# Shaping a minibinder against an IS200-like transposase domain

The target is a transposase IS200-like domain-containing protein from Pseudooctadecabacter: MDAPQAQPVAMNFTLADLSSDLLLREVCLLRDCVAVARAQWRFEIDAAVVLPAQMQMLAVFQTGAFGVRQAMAVIRQTFADHVGRDGTMWDGPIKYREVPQEAVPVRRAFIEAAPVRMGLVSDPSDWAYSSAHRLVPQARALGVNVA

The starting design is a 94-residue minibinder: MNLEELRRLYNEAVRPKLSEEEKRFMERLLEQIEEFFREEGKEPTEEQSRAFVDLVARYPGDEDFEFYAENAQMALIYRALGERALLRFLRRIP

In silico complex, binder last:
């Protein structure tokens, strides 16, 4: 009966309004919301990207599915409260997917390439709101352990 | 041809276990793999093809089957062709 092992998970935080750029406009608030969740539900961020209407995160939890759902709920609710909206601003219910250890490198690459797929930049390392940023990764500002 | 071996292994070990929806998804996913390998002028080894099939075979019926099949697809491309090729592939998928 061991505690849950470290489990990588892929989480998406998508606004219902896909044409919005609210997450970029309020990226500092979003960073603070993630910090609040990390203080309560302890997780390590492996990779993250913030797009105009979506944040994608690969993170490692040791608290099981309940901790993942609670951390996501904290981020969503805290952000919604501070921008003066409610939970309907988010697209659908909380959903995350467990990532097998062997898939972590490819899922990291997938998340970090999202700005390229959206046509925002030509190379993942050029997106300032990404753990792939080549100068000062925003993921370090979000608490991603990069060493 | 090693792409024919990939199809044969999939047809033997995975396809019989899939729902019709999962089969349709896998046809699209395999077509993407095959097209990309042809464009790159390379083929996966038998070992790499078996590893792909073994990964997908874990998840028939899983509500997140497509997510896991995509993980296997990306892992195959990464192992066979490397990170730069994976990035080229990732630009072309939805």
């Amino acid at each position: 009966m061991d505690a849950p092992q470290a489990q990588p998970v892929a989480m998406n935080f998508t606004l219902a309004d896909l044409s919005s750029d609210l997450l970029l406009r309020e990226v500092c608030l979003l960073r603070d919301c993630v910090a609040v969740a990390r203080a309560q539900w302890r997780f390590e961020i492996d990779a993250a990207v913030v797009l105009p209407a979506q944040m994608q995160m690969l993170a490692v939890f040791q608290t099981g599915a309940f901790g993942v759902r609670q951390a996501m709920a904290v981020i969503r609710q805290t952000f919604a409260d501070h921008v003066g909206r409610d939970g309907t601003m988010w697209d659908g219910p909380i959903k995350y997917r467990e990532v097998p250890q062997e898939a972590v490198p490819v899922r990291r690459a997938f998340i970090e390439a999202a700005p390229v797929r959206m046509g925002l930049v030509s190379d993942p390392s050029d997106w300032a709101y990404s753990s792939a940023h080549r100068l000062v990764p925003q993921a370090r500002a979000l608490g991603v352990n990069v060493a | 041809m090693n792409l024919e071996e990939l199809r044969r292994l999939y047809n033997e070990a995975v396809r019989p276990k899939l729902s019709e929806e999962e089969k349709r998804f896998m046809e699209r996913l395999l077509e993407q793999i095959e097209e990309f390998f042809r464009e790159e002028g390379k083929e996966p080894t038998e070992e790499q093809s078996r590893a792909f099939v073994d990964l997908v075979a874990r998840y028939p019926g899983d509500e997140d089957f497509e997510f896991y099949a995509e993980n296997a697809q990306m892992a195959l491309i990464y192992r066979a062709l490397g990170e730069r090729a994976l990035l080229r592939f990732l630009r072309r998928i939805p």

The site centers on a target helix offering the charged Glu102 and Arg107 alongside the nonpolar Ala103, Val106, Ala109, Phe110 and Ala113. Strand residues Ala10, Arg97 and Glu98, followed by Val99 and Pro100, lie at one end, with Val116, Arg117 and Ser122 at the other. The binder meets this surface mainly with its fourth and fifth helices.

Every structure and effect on binding here is a computational prediction, presumably a reasonable guess, and none has been measured. Each mutant is made from the current lead, the best design so far, and compared with it.

## 1. What happens when Glu70 becomes Asp?

The edit Glu70 to Asp shortens an acidic side chain in the binder's fourth helix that just grazes the target's Arg107.

The mutant is predicted to bind more weakly, so the starting design remains the current lead. Asp70 has no steady target contact, although the binder's Tyr78 picks up the target's Pro105. The shorter side chain probably holds its negative charge too far from the arginine.

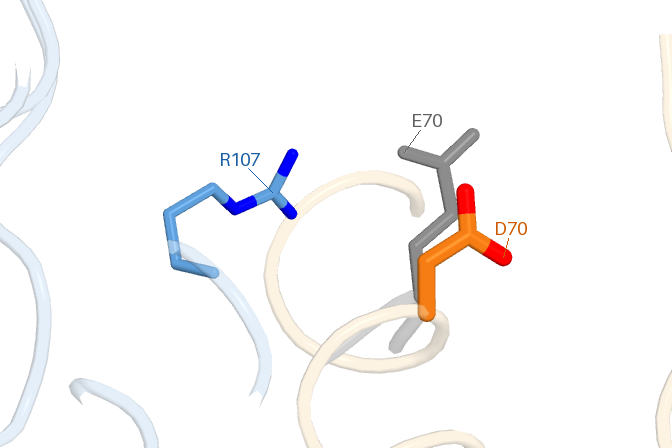
Glu70 to Asp beside Arg107, with the old side chain gray, the new one orange and the target blue. Only one of the repeated predictions is pictured each time, with dashes for its possible hydrogen bonds; some don't hold up in repeat predictions, and the text doesn't count them.

## 2. How do Arg58 to Tyr, Leu86 to Asp and Arg91 to His fare?

The binder's Arg58 forms a salt bridge with the target's Glu102, and Leu86 rests on Val106. Arg91 lies against Val116 and hydrogen-bonds to the Ser122 backbone.

Predicted binding is weaker, and the edits are dropped. The binder adopts a different pose, in which Tyr58 and Asp86 have no steady partners and His91 only brushes the target's Leu120. Losing contacts at both ends of the site may unseat it.

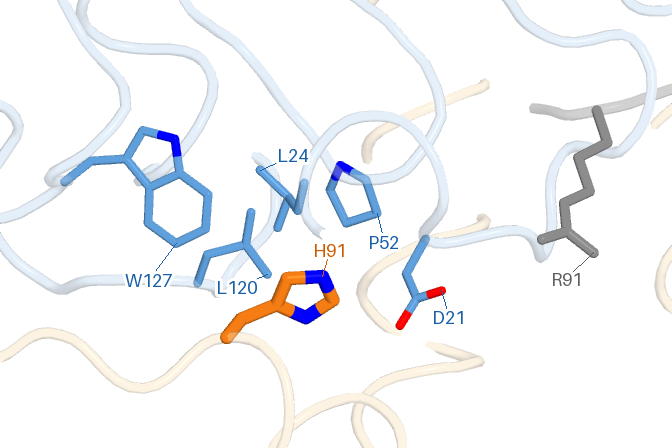
Arg91 to His, with the old binder laid onto the new pose, near target Asp21, Leu24, Pro52, Leu120 and Trp127.

## 3. What about Glu63 to Ser, Glu70 to His and Ile93 to Pro?

The binder's loop residue Glu63 has no steady target contact. Glu70 grazes the target's Arg107, while Ile93, near the binder's end, leans on Phe110.

This mutant scores below the current lead in the prediction. His70 reaches Phe110 and the binder's Met74 meets Arg107, but Ser63 and Pro93 hold nothing. The new packing may not repay the loss of Ile93's contact and of an acid near Arg107.

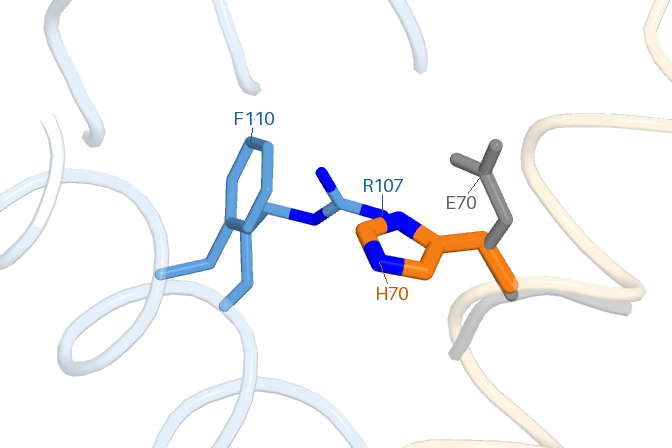
Glu70 to His beside target Arg107 and Phe110.

## 4. Where do Leu55 to Met, Glu63 to Gln and Leu90 to Phe take us?

Leu55, in the binder's third helix, scarcely reaches the target's Glu102, and Glu63 has no partner. Leu90, in the fifth helix, covers the target's Ala109, Phe110 and Ala113.

The trio is predicted to improve binding and becomes the current lead. Met55 packs against Glu102, Gln63 hydrogen-bonds to Glu98, and Phe90 covers the same patch as the leucine. The small alanines plausibly leave room for a broad ring, and neutralizing position 63 may ease repulsion from Glu98. Any of the edits could be responsible.

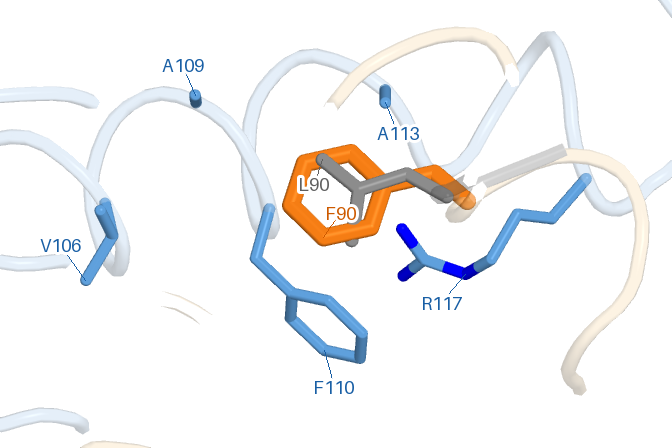
Leu90 to Phe among target Val106, Ala109, Phe110, Ala113 and Arg117.

## 5. What does Asn71 to Tyr do?

Asn71, in the binder's fourth helix, sits against the target's Ala103 and hydrogen-bonds to Arg107.

Predicted binding is far weaker, and the edit is discarded. The binder no longer settles into a reliable pose, so there are no new contacts to read. The likeliest explanation is that the helices come too close here to admit a tyrosine ring.

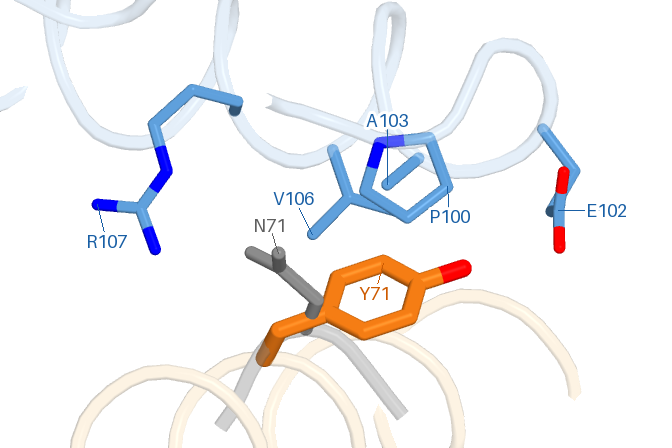
Asn71 to Tyr with target Pro100, Glu102, Ala103, Val106 and Arg107.

## 6. How about Arg58 to Gly, Phe67 to Ser and Asn71 to Ser?

The binder's Arg58 pairs with the target's Glu102, Phe67 nestles among Arg97, Val99 and Arg107, and Asn71 touches Ala103 and bonds to Arg107.

The mutant scores far below the current lead, with no dependable predicted pose. Removing a salt bridge and a large aromatic contact together probably costs too much, though the individual edits cannot be judged from this.

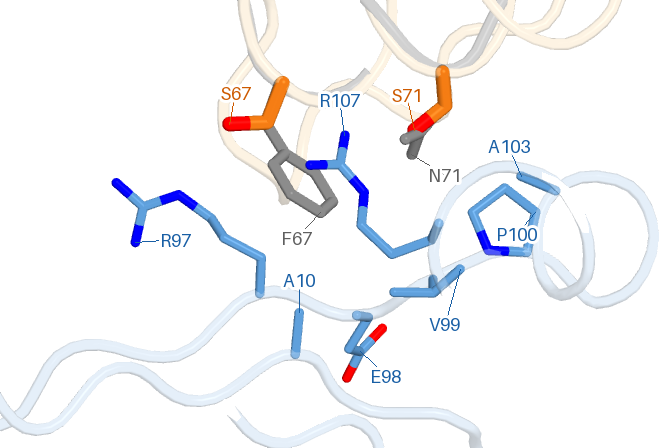
Phe67 to Ser and Asn71 to Ser, laid onto the earlier pose, near target Arg97, Val99, Ala103 and Arg107.

## 7. What follows from Ala75 to Ile?

Ala75, in the binder's fourth helix, makes only glancing contact with the target's Val106.

This mutant is predicted to bind more tightly and takes over as the current lead. Ile75 packs against Glu102, Ala103 and Val106, apparently filling space that alanine leaves empty. Nearby, the binder's Glu70 now forms a salt bridge with Arg107, and Met74 packs against that arginine too.

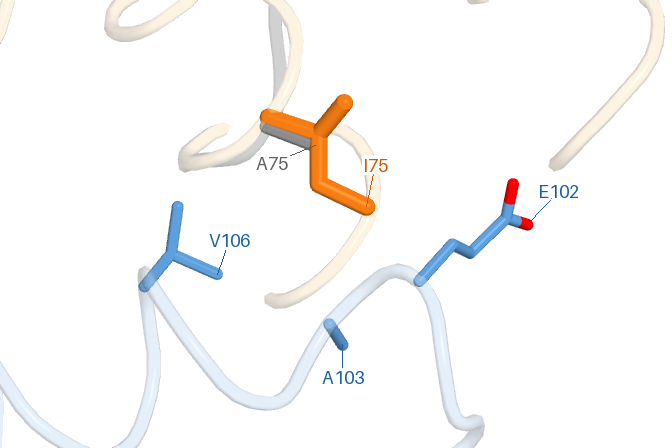
Ala75 to Ile beside target Glu102, Ala103 and Val106.

## 8. What comes of Gln63 to Met, Glu70 to Ile and Pro94 to Ala?

In the current lead, Gln63 only skims the target's Glu98, Glu70 is salt-bridged to Arg107, and Pro94 lightly touches Phe110 and Arg117.

These edits are predicted to impair binding severely and are set aside. Met63 packs on Glu98, Ala94 on Arg117 and the binder's Tyr68 on Pro100, but Ile70 hardly reaches Arg107. The lost salt bridge is the main suspect, in keeping with the earlier edits at position 70.

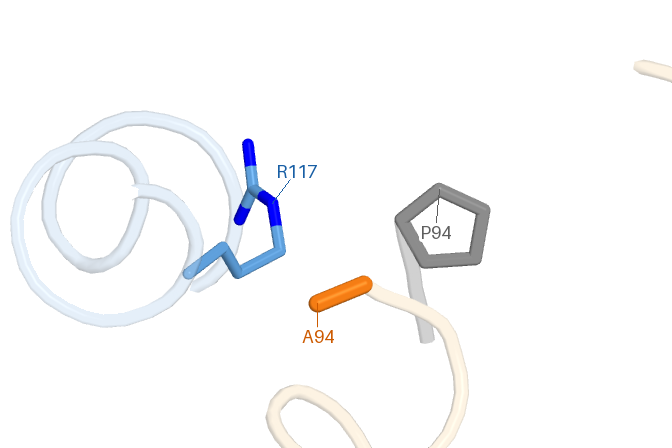
Pro94 to Ala beside target Arg117.

## 9. How do Phe67 to Trp, Leu87 to Asn and Arg91 to Leu play out?

The binder's Phe67 lies among the target's Arg97, Val99 and Arg107. Leu87 touches Pro124, and Arg91 contacts Val116 and the Ser122 backbone.

Predicted binding is weaker, so the current lead stands. Trp67 reaches Ala10 and bonds to the Glu98 backbone but loses Val99. Asn87 merely brushes Ala109 and Ala113, while Leu91 packs on Val116 and Arg117 without the hydrogen bond. The binder also loses Arg58's salt bridge and Asp64's packing on Arg97, so these losses may outweigh the gains.

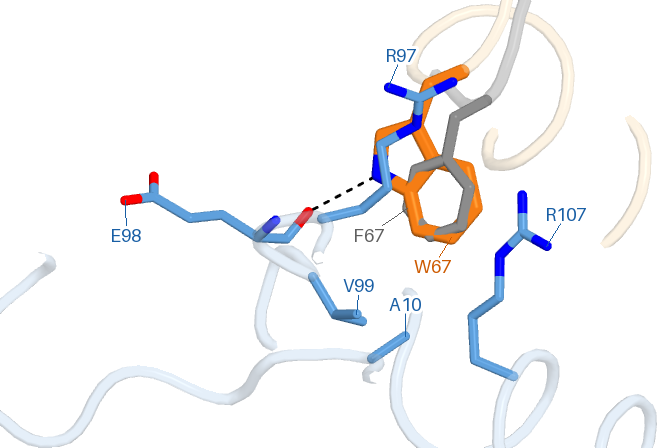
Phe67 to Trp among target Ala10, Arg97, Glu98, Val99 and Arg107.

## 10. What about Ala13 to Glu, Asn71 to Ser and Ile75 to Val?

Ala13, in the binder's first helix, has no steady target contact. Asn71 touches the target's Ala103 and bonds to Arg107, and Ile75 spans Glu102, Ala103 and Val106.

Predicted binding is stronger, making this the current lead. Glu13 has no partner either, Ser71 keeps the Arg107 bond, and Val75 retains Ala103 and Val106. The binder's Phe67 regains Ala10, while Tyr68 packs on Pro100 and bonds to the Glu98 backbone. Slightly smaller side chains may let the helix seat better, though no edit is isolated.

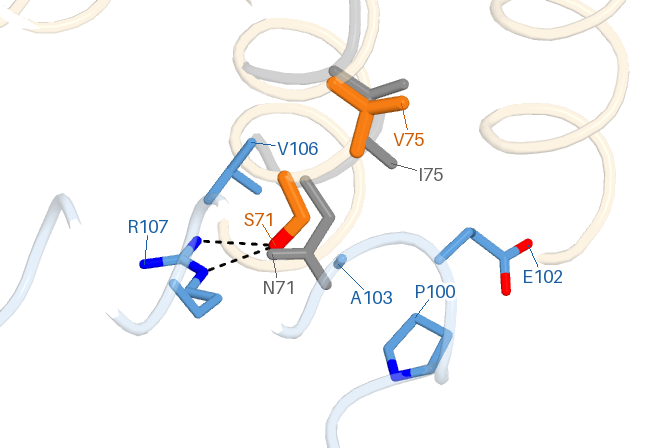
Ile75 to Val and Asn71 to Ser near target Pro100, Glu102, Ala103, Val106 and Arg107.

## 11. What do Tyr59 to Leu, Ser71 to Trp and Phe90 to Glu bring?

The binder's Tyr59 grazes the target's Pro100, Ser71 bonds to Arg107, and Phe90 covers Ala109, Phe110 and Ala113.

The mutant is predicted to bind far more weakly, lacks a trustworthy pose and is abandoned. Tryptophan probably crowds position 71, as tyrosine seems to, and glutamate would put a charge on a nonpolar patch.

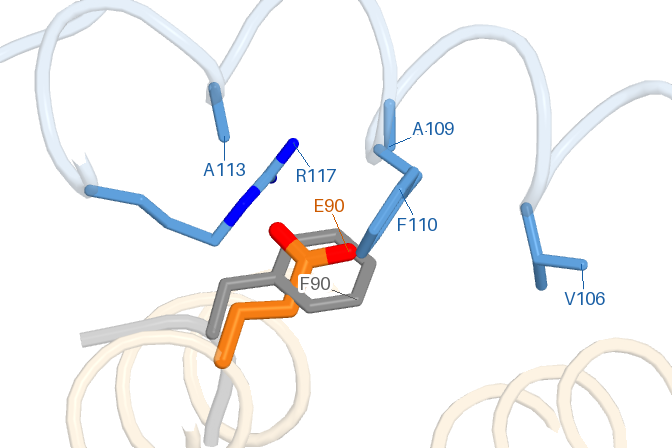
Phe90 to Glu, laid onto the earlier pose, near target Ala109, Phe110 and Ala113.

## 12. How do Phe67 to Tyr, Ile93 to Ala and Pro94 to Ala compare?

The binder's Phe67 packs among the target's Ala10, Arg97, Val99 and Arg107, and its backbone bonds to Arg107. Ile93 skims Phe110 and Arg117, and Pro94 skims Arg117.

Predicted binding is essentially unchanged, and the current lead stays. Tyr67 keeps Arg97 and Arg107, trading Ala10 and Val99 for an extra hydrogen bond to Arg107. Neither alanine holds the target, which suggests that the binder's tail contributes little by now.

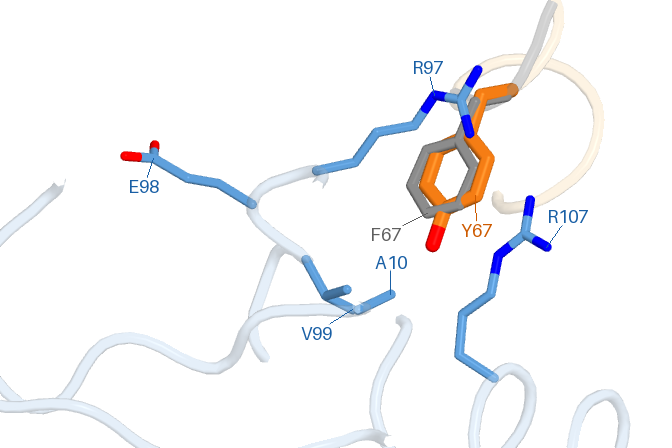
Phe67 to Tyr among target Ala10, Arg97, Glu98, Val99 and Arg107.

## 13. What happens with Phe67 to Ile, Tyr68 to His and Met74 to Asp?

All sit in the binder's fourth helix. Phe67 fills the space by the target's Arg97, Val99 and Arg107, Tyr68 holds Pro100 and the Glu98 backbone, and Met74 spans Val106, Arg107 and Phe110.

Predicted binding is much weaker, no convincing pose emerges, and the edits are dropped. Shrinking the rings while placing a charge against Val106 and Phe110 probably dismantles the central packing.

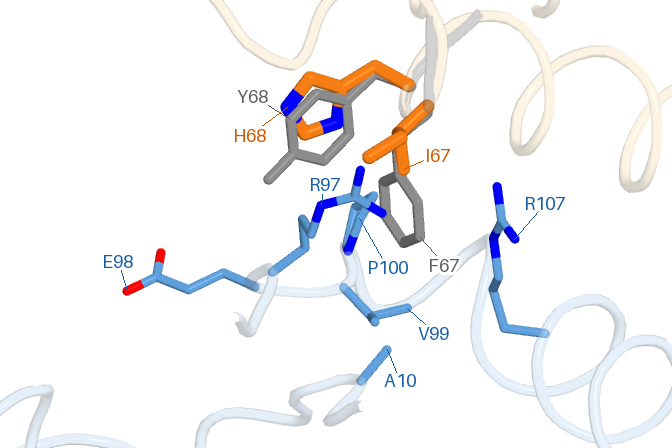
Phe67 to Ile and Tyr68 to His, laid onto the earlier pose, near target Arg97, Glu98, Val99, Pro100 and Arg107.

## 14. Where do Phe90 to Tyr, Arg91 to Asp and Ile93 to Ala leave things?

The binder's Phe90 covers the target's Ala109, Phe110 and Ala113. Arg91 holds Val116 and the Ser122 backbone, and Ile93 skims Phe110 and Arg117.

In the prediction, this mutant scores far below the current lead. Tyr90 keeps the patch and adds a bond to the Val106 backbone, but Asp91 scarcely touches Val116 and Ala93 has no partner. Since Ala93 appears tolerated in mutant 12, suspicion falls on losing Arg91 or burying the tyrosine hydroxyl.

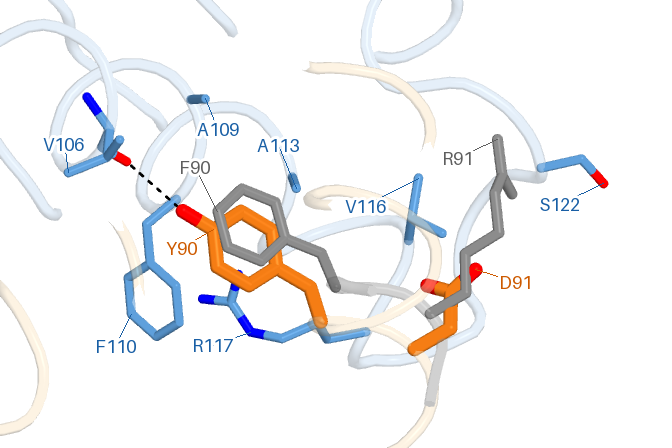
Phe90 to Tyr and Arg91 to Asp near target Val106, Phe110, Ala113, Val116 and Ser122.

## 15. How about Asp64 to Glu, Tyr78 to Gly and Pro94 to Met?

The binder's Asp64 forms a salt bridge with the target's Arg97, Tyr78 rests on Val106, and Pro94 grazes Arg117.

The combination is predicted to impair binding and is not kept. Glu64 preserves the bridge, Met94 packs on Arg117, and the binder's Met55 gains Pro100. However, Gly78 touches nothing, Phe67 loses Ala10, and Tyr68 loses its Glu98 bond. Glycine may both uncover Val106 and loosen the helix.

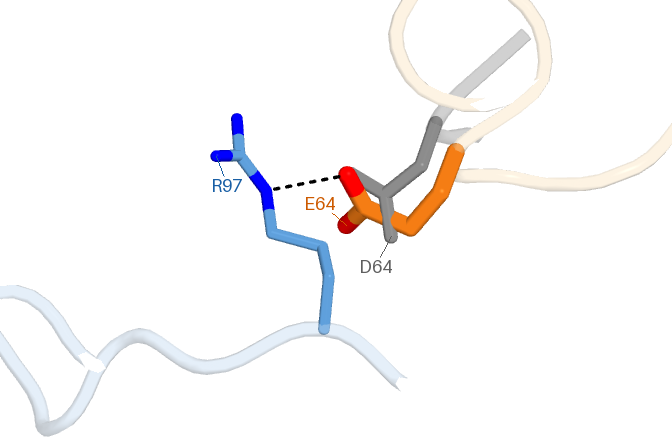
Asp64 to Glu beside target Arg97.

## 16. What follows from Phe67 to Met, Ser71 to Gln and Tyr78 to Lys?

The binder's Phe67 contacts the target's Ala10, Arg97, Val99 and Arg107. Ser71 bonds to Arg107, and Tyr78 rests on Val106.

The mutant is predicted to bind much more weakly, leaving the current lead in place. Gln71 keeps the bond and packs on Ala103 and Arg107, and Lys78 still meets Val106, but Met67 retains only Arg97. The binder's Tyr68 loses Glu98, and Met74 loses Arg107. The missing ring at 67 is a likely cause, perhaps with crowding at 71.

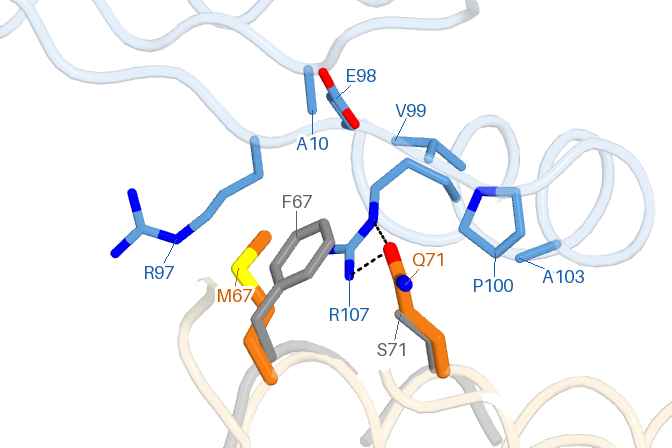
Phe67 to Met and Ser71 to Gln near target Arg97, Val99, Ala103 and Arg107.

## 17. What do Asp64 to Glu, Val75 to Ala and Phe90 to Val do?

The binder's Asp64 pairs with the target's Arg97, Val75 sits on Ala103 and Val106, and Phe90 covers Ala109, Phe110 and Ala113.

Predicted binding is far weaker, and the edits are discarded. Glu64 keeps the bridge and the binder's Met55 gains Pro100, but Ala75 only brushes Glu102 and Val106. Val90 retains just Phe110, adding a backbone bond to Arg117. Both smaller side chains probably leave gaps along the target helix.

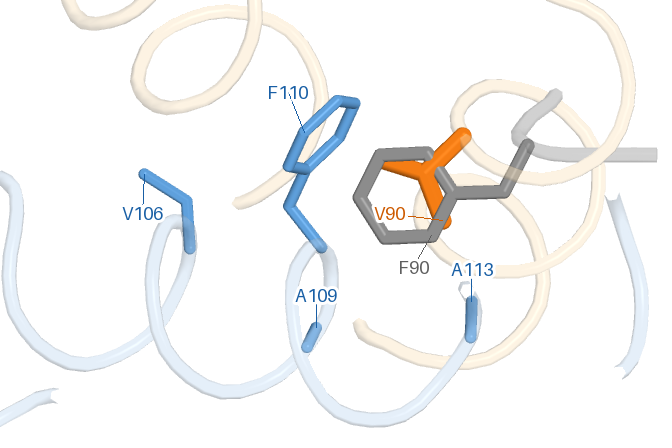
Phe90 to Val beside target Val106, Ala109, Phe110 and Ala113.

## What this target wants from a binder

The best design overall is mutant 10: MNLEELRRLYNEEVRPKLSEEEKRFMERLLEQIEEFFREEGKEPTEEQSRAFVDMVARYPGDQDFEFYAESAQMVLIYRALGERALLRFFRRIP

It carries Ala13 to Glu, Leu55 to Met, Glu63 to Gln, Asn71 to Ser, Ala75 to Val and Leu90 to Phe. It is predicted to bind far more tightly than the starting design, with a confidently modelled interface.

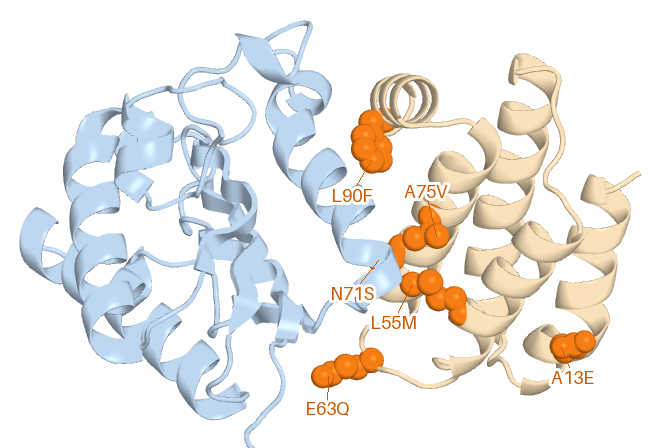
The final complex, with the target pale blue, the binder pale orange and side chains that differ from the start as orange spheres.

The predictions favor a fourth helix fitted closely to the target. Binder position 67 suits Phe, or perhaps Tyr, between the target's Arg97 and Arg107, with Tyr68 beside it on Pro100 and the Glu98 backbone. Position 71 suits a small polar residue, Ser or Asn, that bonds to Arg107. Position 75 suits Val or Ile over Ala103 and Val106.

They also favor continuous nonpolar cover along the target helix, from the binder's Met74, Tyr78 and Leu86 around Val106 to Phe90 on Ala109, Phe110 and Ala113. Around that core, the preferred design keeps Arg58 and Met55 by the target's Glu102, Asp64 by Arg97, Glu70 near Arg107, and Arg91 on Val116 and the Ser122 backbone.

The predictions disfavor bulky rings at 71, loss of the ring at 67, replacement of Glu70, and acids or undersized side chains on the nonpolar patches. Only the edits at 70, 71 and 75 include single-edit tests, so the other preferences are inferred from groups of edits.